Interviewer: What is the target, and where is its site?

Designer: It is a cupin from Bacillota, and the site combines loops, strands and a little helix. All structures and effects here are computed rather than measured, with each effect based on how a model rates the predicted interface.

Interviewer: The target sequence is: MKKFVFKDYFHEPEGKISKRMLSKSDNVIAFVLNIAKGEILPGHTHLTSTLFLQVMEGNAKVITDGNETSLQVGELMQVEGPESLQVINCGEEVLRLFVTISPMGSEAFATDANV

The starting nanobody, numbered sequentially along its chain, is: EVQLVESGGGLVKPGGSLRLSCAASGFTSGIDIMAWFRQAPGKEREFVSAIYRDGSTYYADSVKGRFTISRDNAKNSLYLQMNSLRAEDTAVYYCAAQKLTILGGEVLYWGQGTLVTVSS

That is our first reference. In its CDR3, G105 makes a backbone-to-backbone hydrogen bond with target T45. What's the effect of G105->V on binding?

Designer: Strongly negative, by prediction. The mutant has no reliable pose. Valine may crowd the backbone pairing or resist a shape that glycine adopts easily.

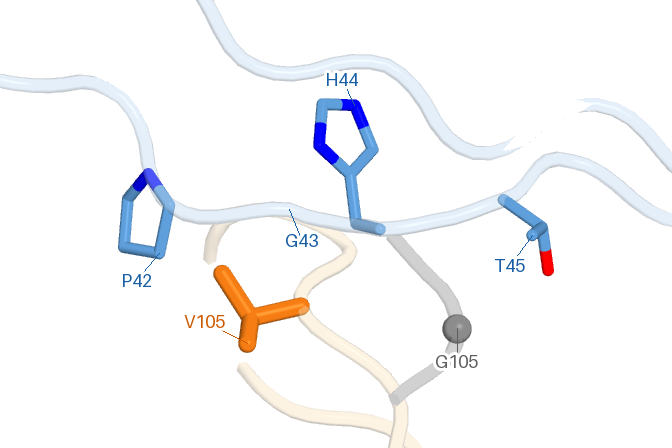
G105->V overlaid on the reference pose near target H44 and T45, with the old side chain gray, the new one orange and target residues blue. In every panel, a dashed line is a polar contact in that particular model; the text goes by what most predictions agree on, which may be fewer bonds.

Interviewer: Binder Y58 rests against target T48 and P103. Binder L103 contacts target L41 and V115, with backbone bonds to H44 and H46. Is Y58->H + L103->G + G105->Y likely to gain or lose affinity?

Designer: It is predicted to lose affinity. The histidine bonds to target G105, and the tyrosine keeps the T45 bond while reaching target H46 and S106. But the leucine's packing disappears, as do the hydrogen bonds from binder Y52 and Q98. Those losses may outweigh the gains.

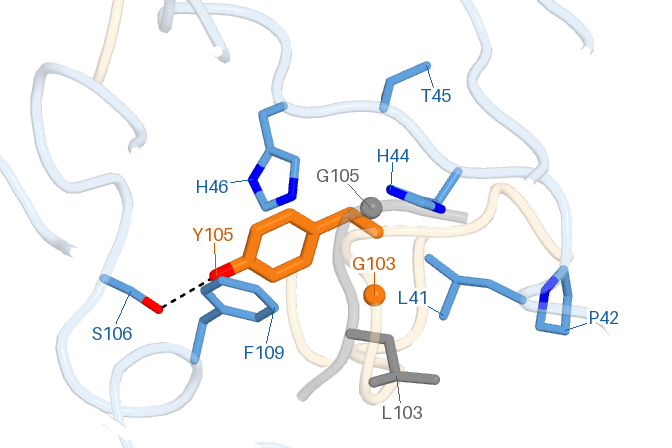
L103->G + G105->Y near target L41, T45, H46 and S106.

Interviewer: After G105->T alone, at the glycine paired with target T45, how well does the nanobody bind?

Designer: Much less well, the model predicts, and its placement is uncertain. Threonine, like valine, branches close to the backbone, which may be awkward here.

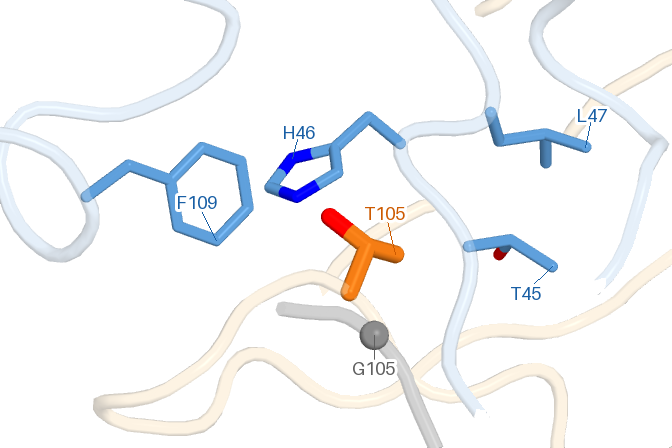
G105->T beside target T45, H46 and L47.

Interviewer: Binder Y52, in CDR2, bonds to target T48 and lies against target G105 and S106. Binder Q98, in CDR3, bonds to target T45. Can I order Y52->R + Q98->W without worrying about losing binding?

Designer: No, predicted binding drops sharply, and no dependable pose emerges. The added charge or bulk may disturb these neutral polar contacts, but the two effects cannot be separated.

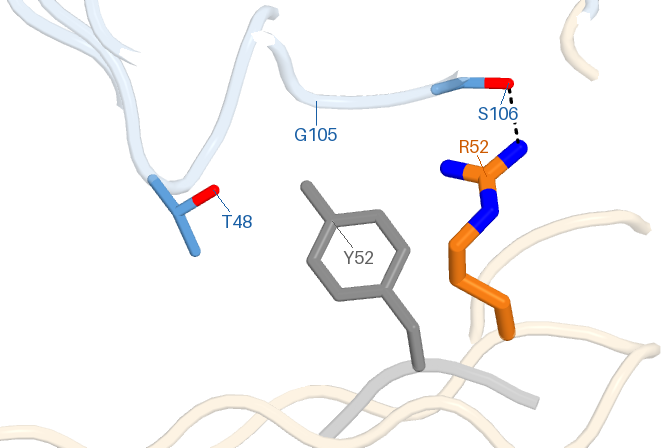
Y52->R beside target T48, G105 and S106.

Interviewer: Binder I102 touches target A113 and bonds through its backbone to K19, while binder Q98 and G105 hold target T45. Could Q98->A + I102->V + G105->S cost some grip?

Designer: Yes, the modelled grip loosens. Serine adds hydrogen bonds to T45, but alanine cannot make glutamine's bond, and valine only grazes the target. The shorter side chains may give up more than serine supplies.

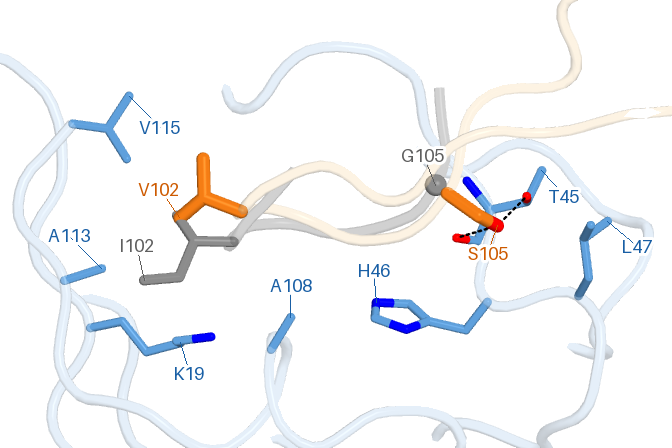
I102->V + G105->S near target K19, T45 and A113.

Interviewer: Binder L103 sits against target L41 and V115. What's the effect of L103->Q?

Designer: Negative, as computed. Glutamine keeps the backbone bonds and touches target L41 and H44, but loses V115. A polar amide probably suits this hydrophobic patch less well than leucine.

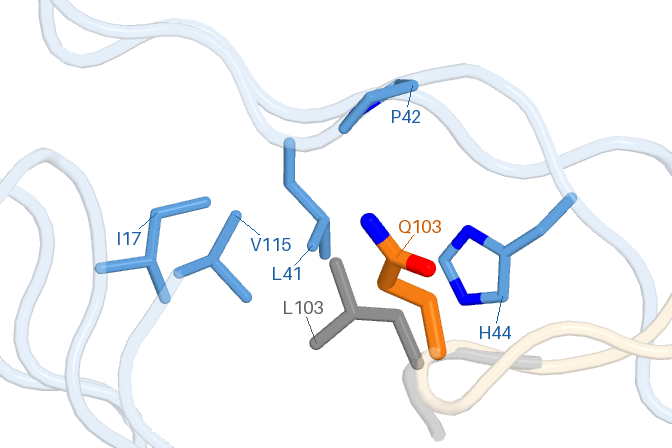
L103->Q among target I17, L41, H44 and V115.

Interviewer: Binder Y52 covers target T48, G105 and S106. Is Y52->N likely to gain or lose affinity?

Designer: It is predicted to gain, and becomes the reference. Asparagine keeps the T48 bond and adds one to the backbone of target G105. The pose shifts: binder A50 meets target L47, and binder Y58 trades target P103 for E80 and P82, while binder L103 loses its backbone bonds. The smaller side chain may allow a better overall seating.

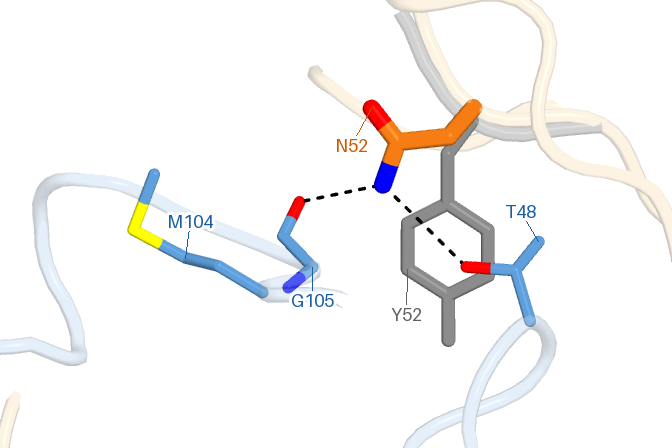
Y52->N near target T48 and G105, with the earlier binder overlaid on the new pose.

Interviewer: Binder T101 just brushes target F109, and binder I102 contacts target K19 and A113. After T101->D + I102->P, how well does it bind?

Designer: Better than before, by prediction, so both mutations carry forward. Aspartate still only brushes F109. Proline keeps the K19 backbone bond but loses the A113 packing. In CDR1, D32 gains a bond to target E107, and I33 meets target G105. Proline may steady CDR3, though neither mutation is tested alone.

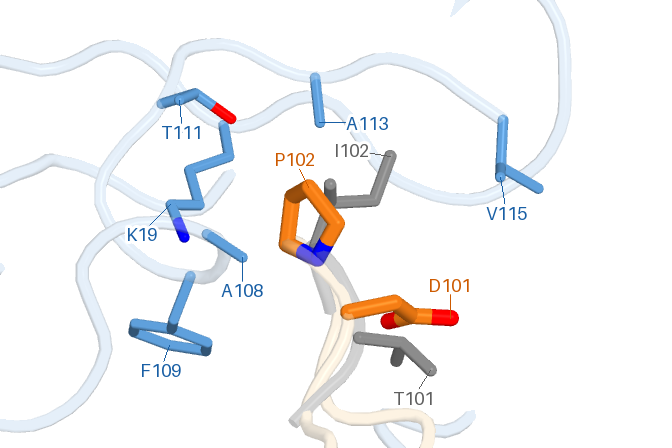
T101->D + I102->P near target K19, F109 and A113.

Interviewer: Now binder D32 bonds to target S106 and E107, binder Q98 bonds to target T45, and binder L103 touches target I17, A113 and V115. Can I order D32->R + Q98->N + L103->W without risking binding?

Designer: No, binding is expected to fall steeply, and the model cannot settle on a pose. Reversed charge, shorter reach or an oversized ring could each be responsible.

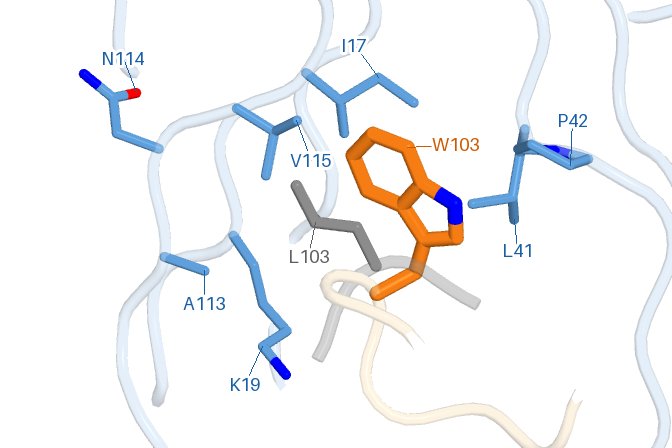
L103->W among target I17, L41, A113 and V115.

Interviewer: Binder I33 touches target L47, T48 and G105. Binder N52 also touches that glycine, and binder D101 skims target F109. Could I33->L + N52->Y + D101->T cost some grip?

Designer: No, the predicted grip tightens, making this the reference. The pose shifts again, and tyrosine recovers its original contacts, while leucine and threonine hardly touch the target. Binder F37, Y58 and L103 gain target L47, P103 and L41 respectively, though binder D32 loses its bonds. Since asparagine did better earlier, the preference at binder position 52 may depend on its neighbours.

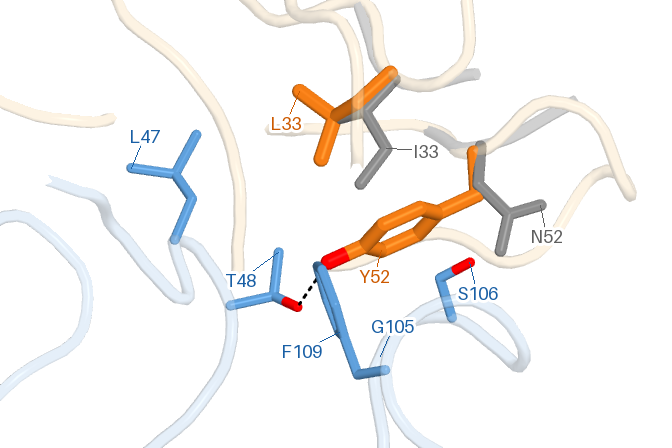
I33->L + N52->Y near target L47, T48 and S106, with the earlier binder overlaid on the new pose.

Interviewer: Binder L103 now nestles against target I17, L41 and V115, with a backbone bond to H44. What's the effect of L103->P?

Designer: Strongly negative in the prediction, with no trustworthy pose. Proline lacks both leucine's reach and a backbone NH, so packing and loop geometry may both suffer.

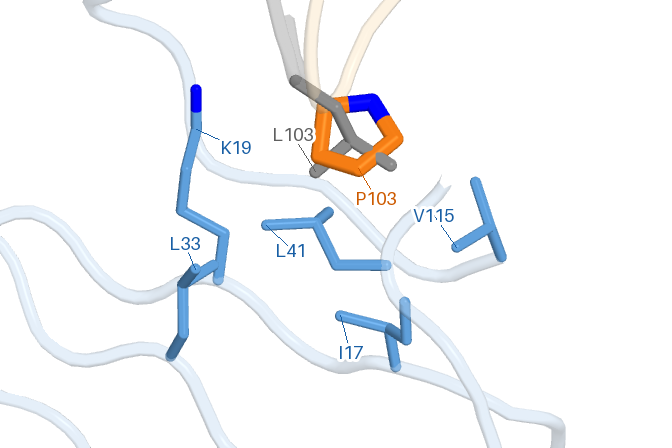
L103->P among target I17, L41 and V115.

Interviewer: Binder A50, in CDR2, scarcely reaches target T48. Is A50->Y likely to gain or lose affinity?

Designer: It is predicted to lose a great deal. Tyrosine contacts target L47 and T48 and bonds to the L47 backbone, but binder F37 loses L47 and binder Y58 loses target P103. The ring may win its contacts by displacing its neighbours.

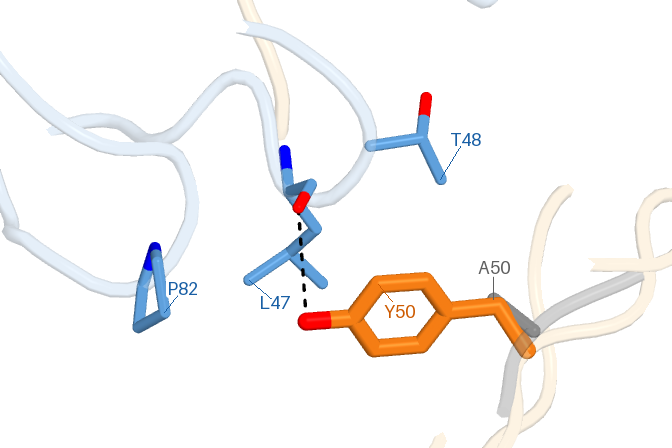
A50->Y beside target L47, T48 and P82.

Interviewer: Binder G104, in CDR3, lightly touches target H44, T45, H46 and F109. After G104->D, how well does it bind?

Designer: Far less well, as modelled. Aspartate presses against H44, and binder L103 swaps target L41 for K19 and A113. Binder Q98 loses its T45 bond, and binder P102 loses its packing with A113. There is probably too little room for a charged side chain.

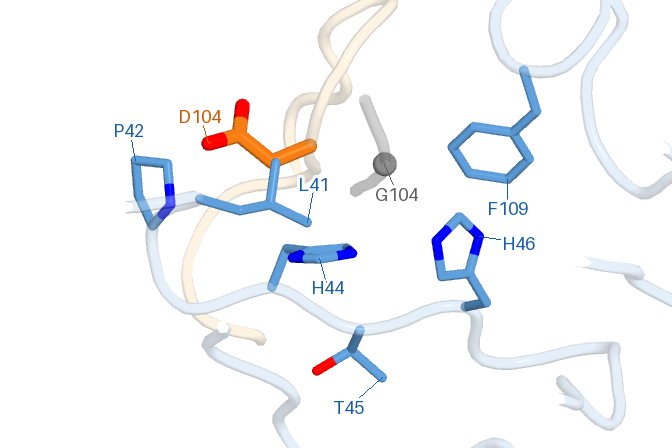
G104->D beside target H44, T45, H46 and F109.

Interviewer: Binder L100 leans on target F109, and binder G105 pairs with target T45. Could L100->P + G105->P cost some grip?

Designer: Yes, the computed grip loosens greatly. Binder P100 meets target A108 instead of F109. Binder P105 touches target H44 and H46, but the T45 bond is gone, plausibly because proline has no NH to donate. Binder L103 also loses its H44 bond. Either mutation could contribute.

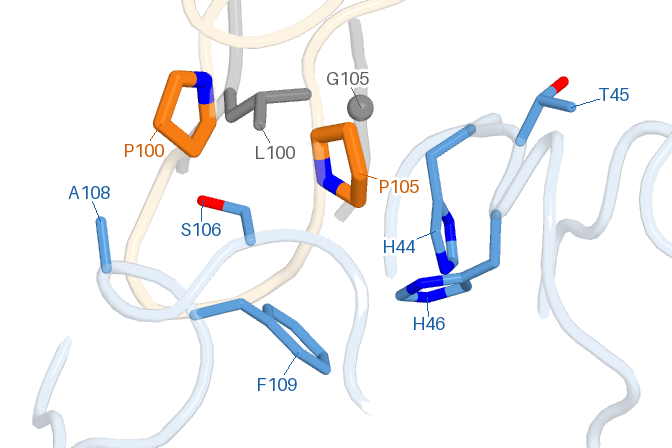
L100->P + G105->P near target H44, T45, A108 and F109.

Interviewer: Binder Y58 covers target T48 and P103, and binder L100 covers target F109. Can I order Y58->V + L100->K without worrying?

Designer: No, expect a large drop in predicted binding, with no convincing pose. Valine removes a broad ring and lysine puts charge beside a hydrophobic residue, so two separate patches may weaken together.

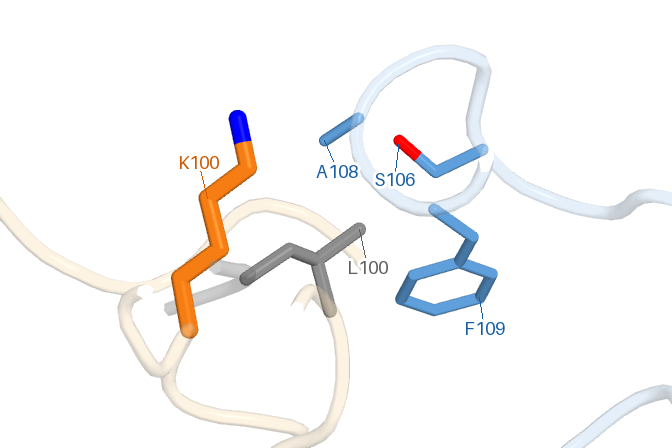
L100->K near target S106, A108 and F109.

Interviewer: Binder P102 contacts target K19 and A113, and binder G105 pairs with target T45. What's the effect of P102->V + G105->S?

Designer: The predicted effect is strongly negative. Valine preserves proline's contacts, and serine still bonds to T45, but no longer backbone to backbone. That change, or the loss of proline's stiffness, may explain it.

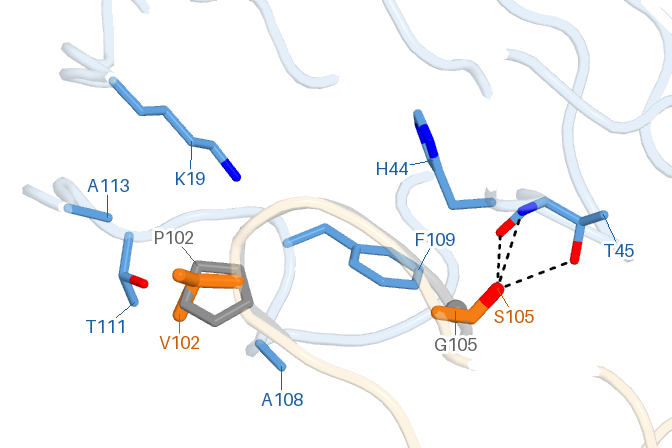
P102->V + G105->S near target K19, T45 and A113.

Interviewer: At those same contacts, is P102->L + G105->V likely to gain or lose affinity?

Designer: A large loss is predicted, and the mutant cannot be placed reliably. G105->V behaves similarly alone in the starting design, so valine may be enough to account for it.

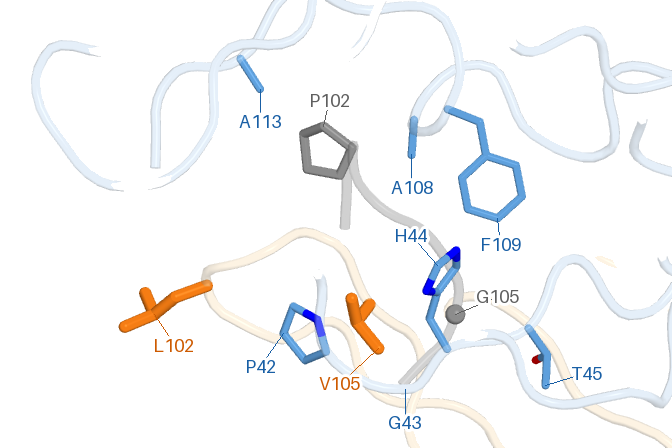
P102->L + G105->V overlaid on the reference pose near target H44, T45 and A113.

Interviewer: Which design ranks highest overall?

Designer: The reference left by I33->L + N52->Y + D101->T. It differs from the start only by I33->L + I102->P, yet is predicted to bind far better, with a confidently modelled interface.

Its sequence is: EVQLVESGGGLVKPGGSLRLSCAASGFTSGIDLMAWFRQAPGKEREFVSAIYRDGSTYYADSVKGRFTISRDNAKNSLYLQMNSLRAEDTAVYYCAAQKLTPLGGEVLYWGQGTLVTVSS

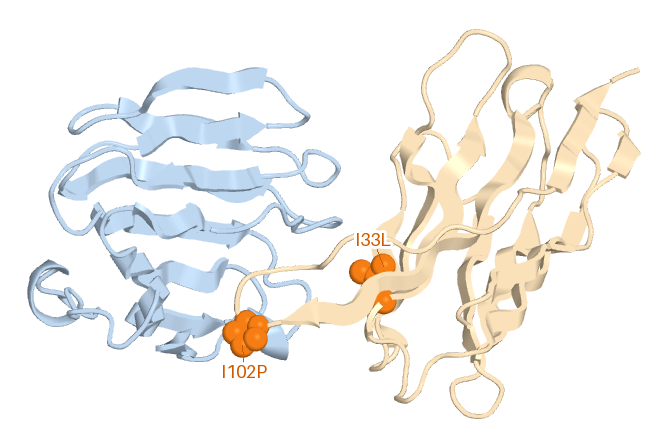
The final complex, with the target pale blue, the binder pale orange and the side chains changed by I33->L + I102->P as orange spheres.

Interviewer: So what does this target want from a binder?

Designer: The predictions favor a CDR3 that lies close along target H44 and T45, with glycines at binder positions 104 and 105 and binder Q98 bonding to T45. They favor hydrophobic side chains around that pairing: binder L103 against target I17, L41 and V115, and binder L100 against target F109. Binder P102 and L33 belong to the best combination, though neither is tested alone.

In the framework, F37 and F47 cover target L47, while in CDR2, Y52 and Y58 cover target T48. Asparagine can also serve at 52. The predictions argue against bulk at binder position 50, against glutamine or proline at 103, against aspartate at 104, and against replacing glycine at 105, especially with valine or threonine. New contacts are worth judging by which existing ones they displace.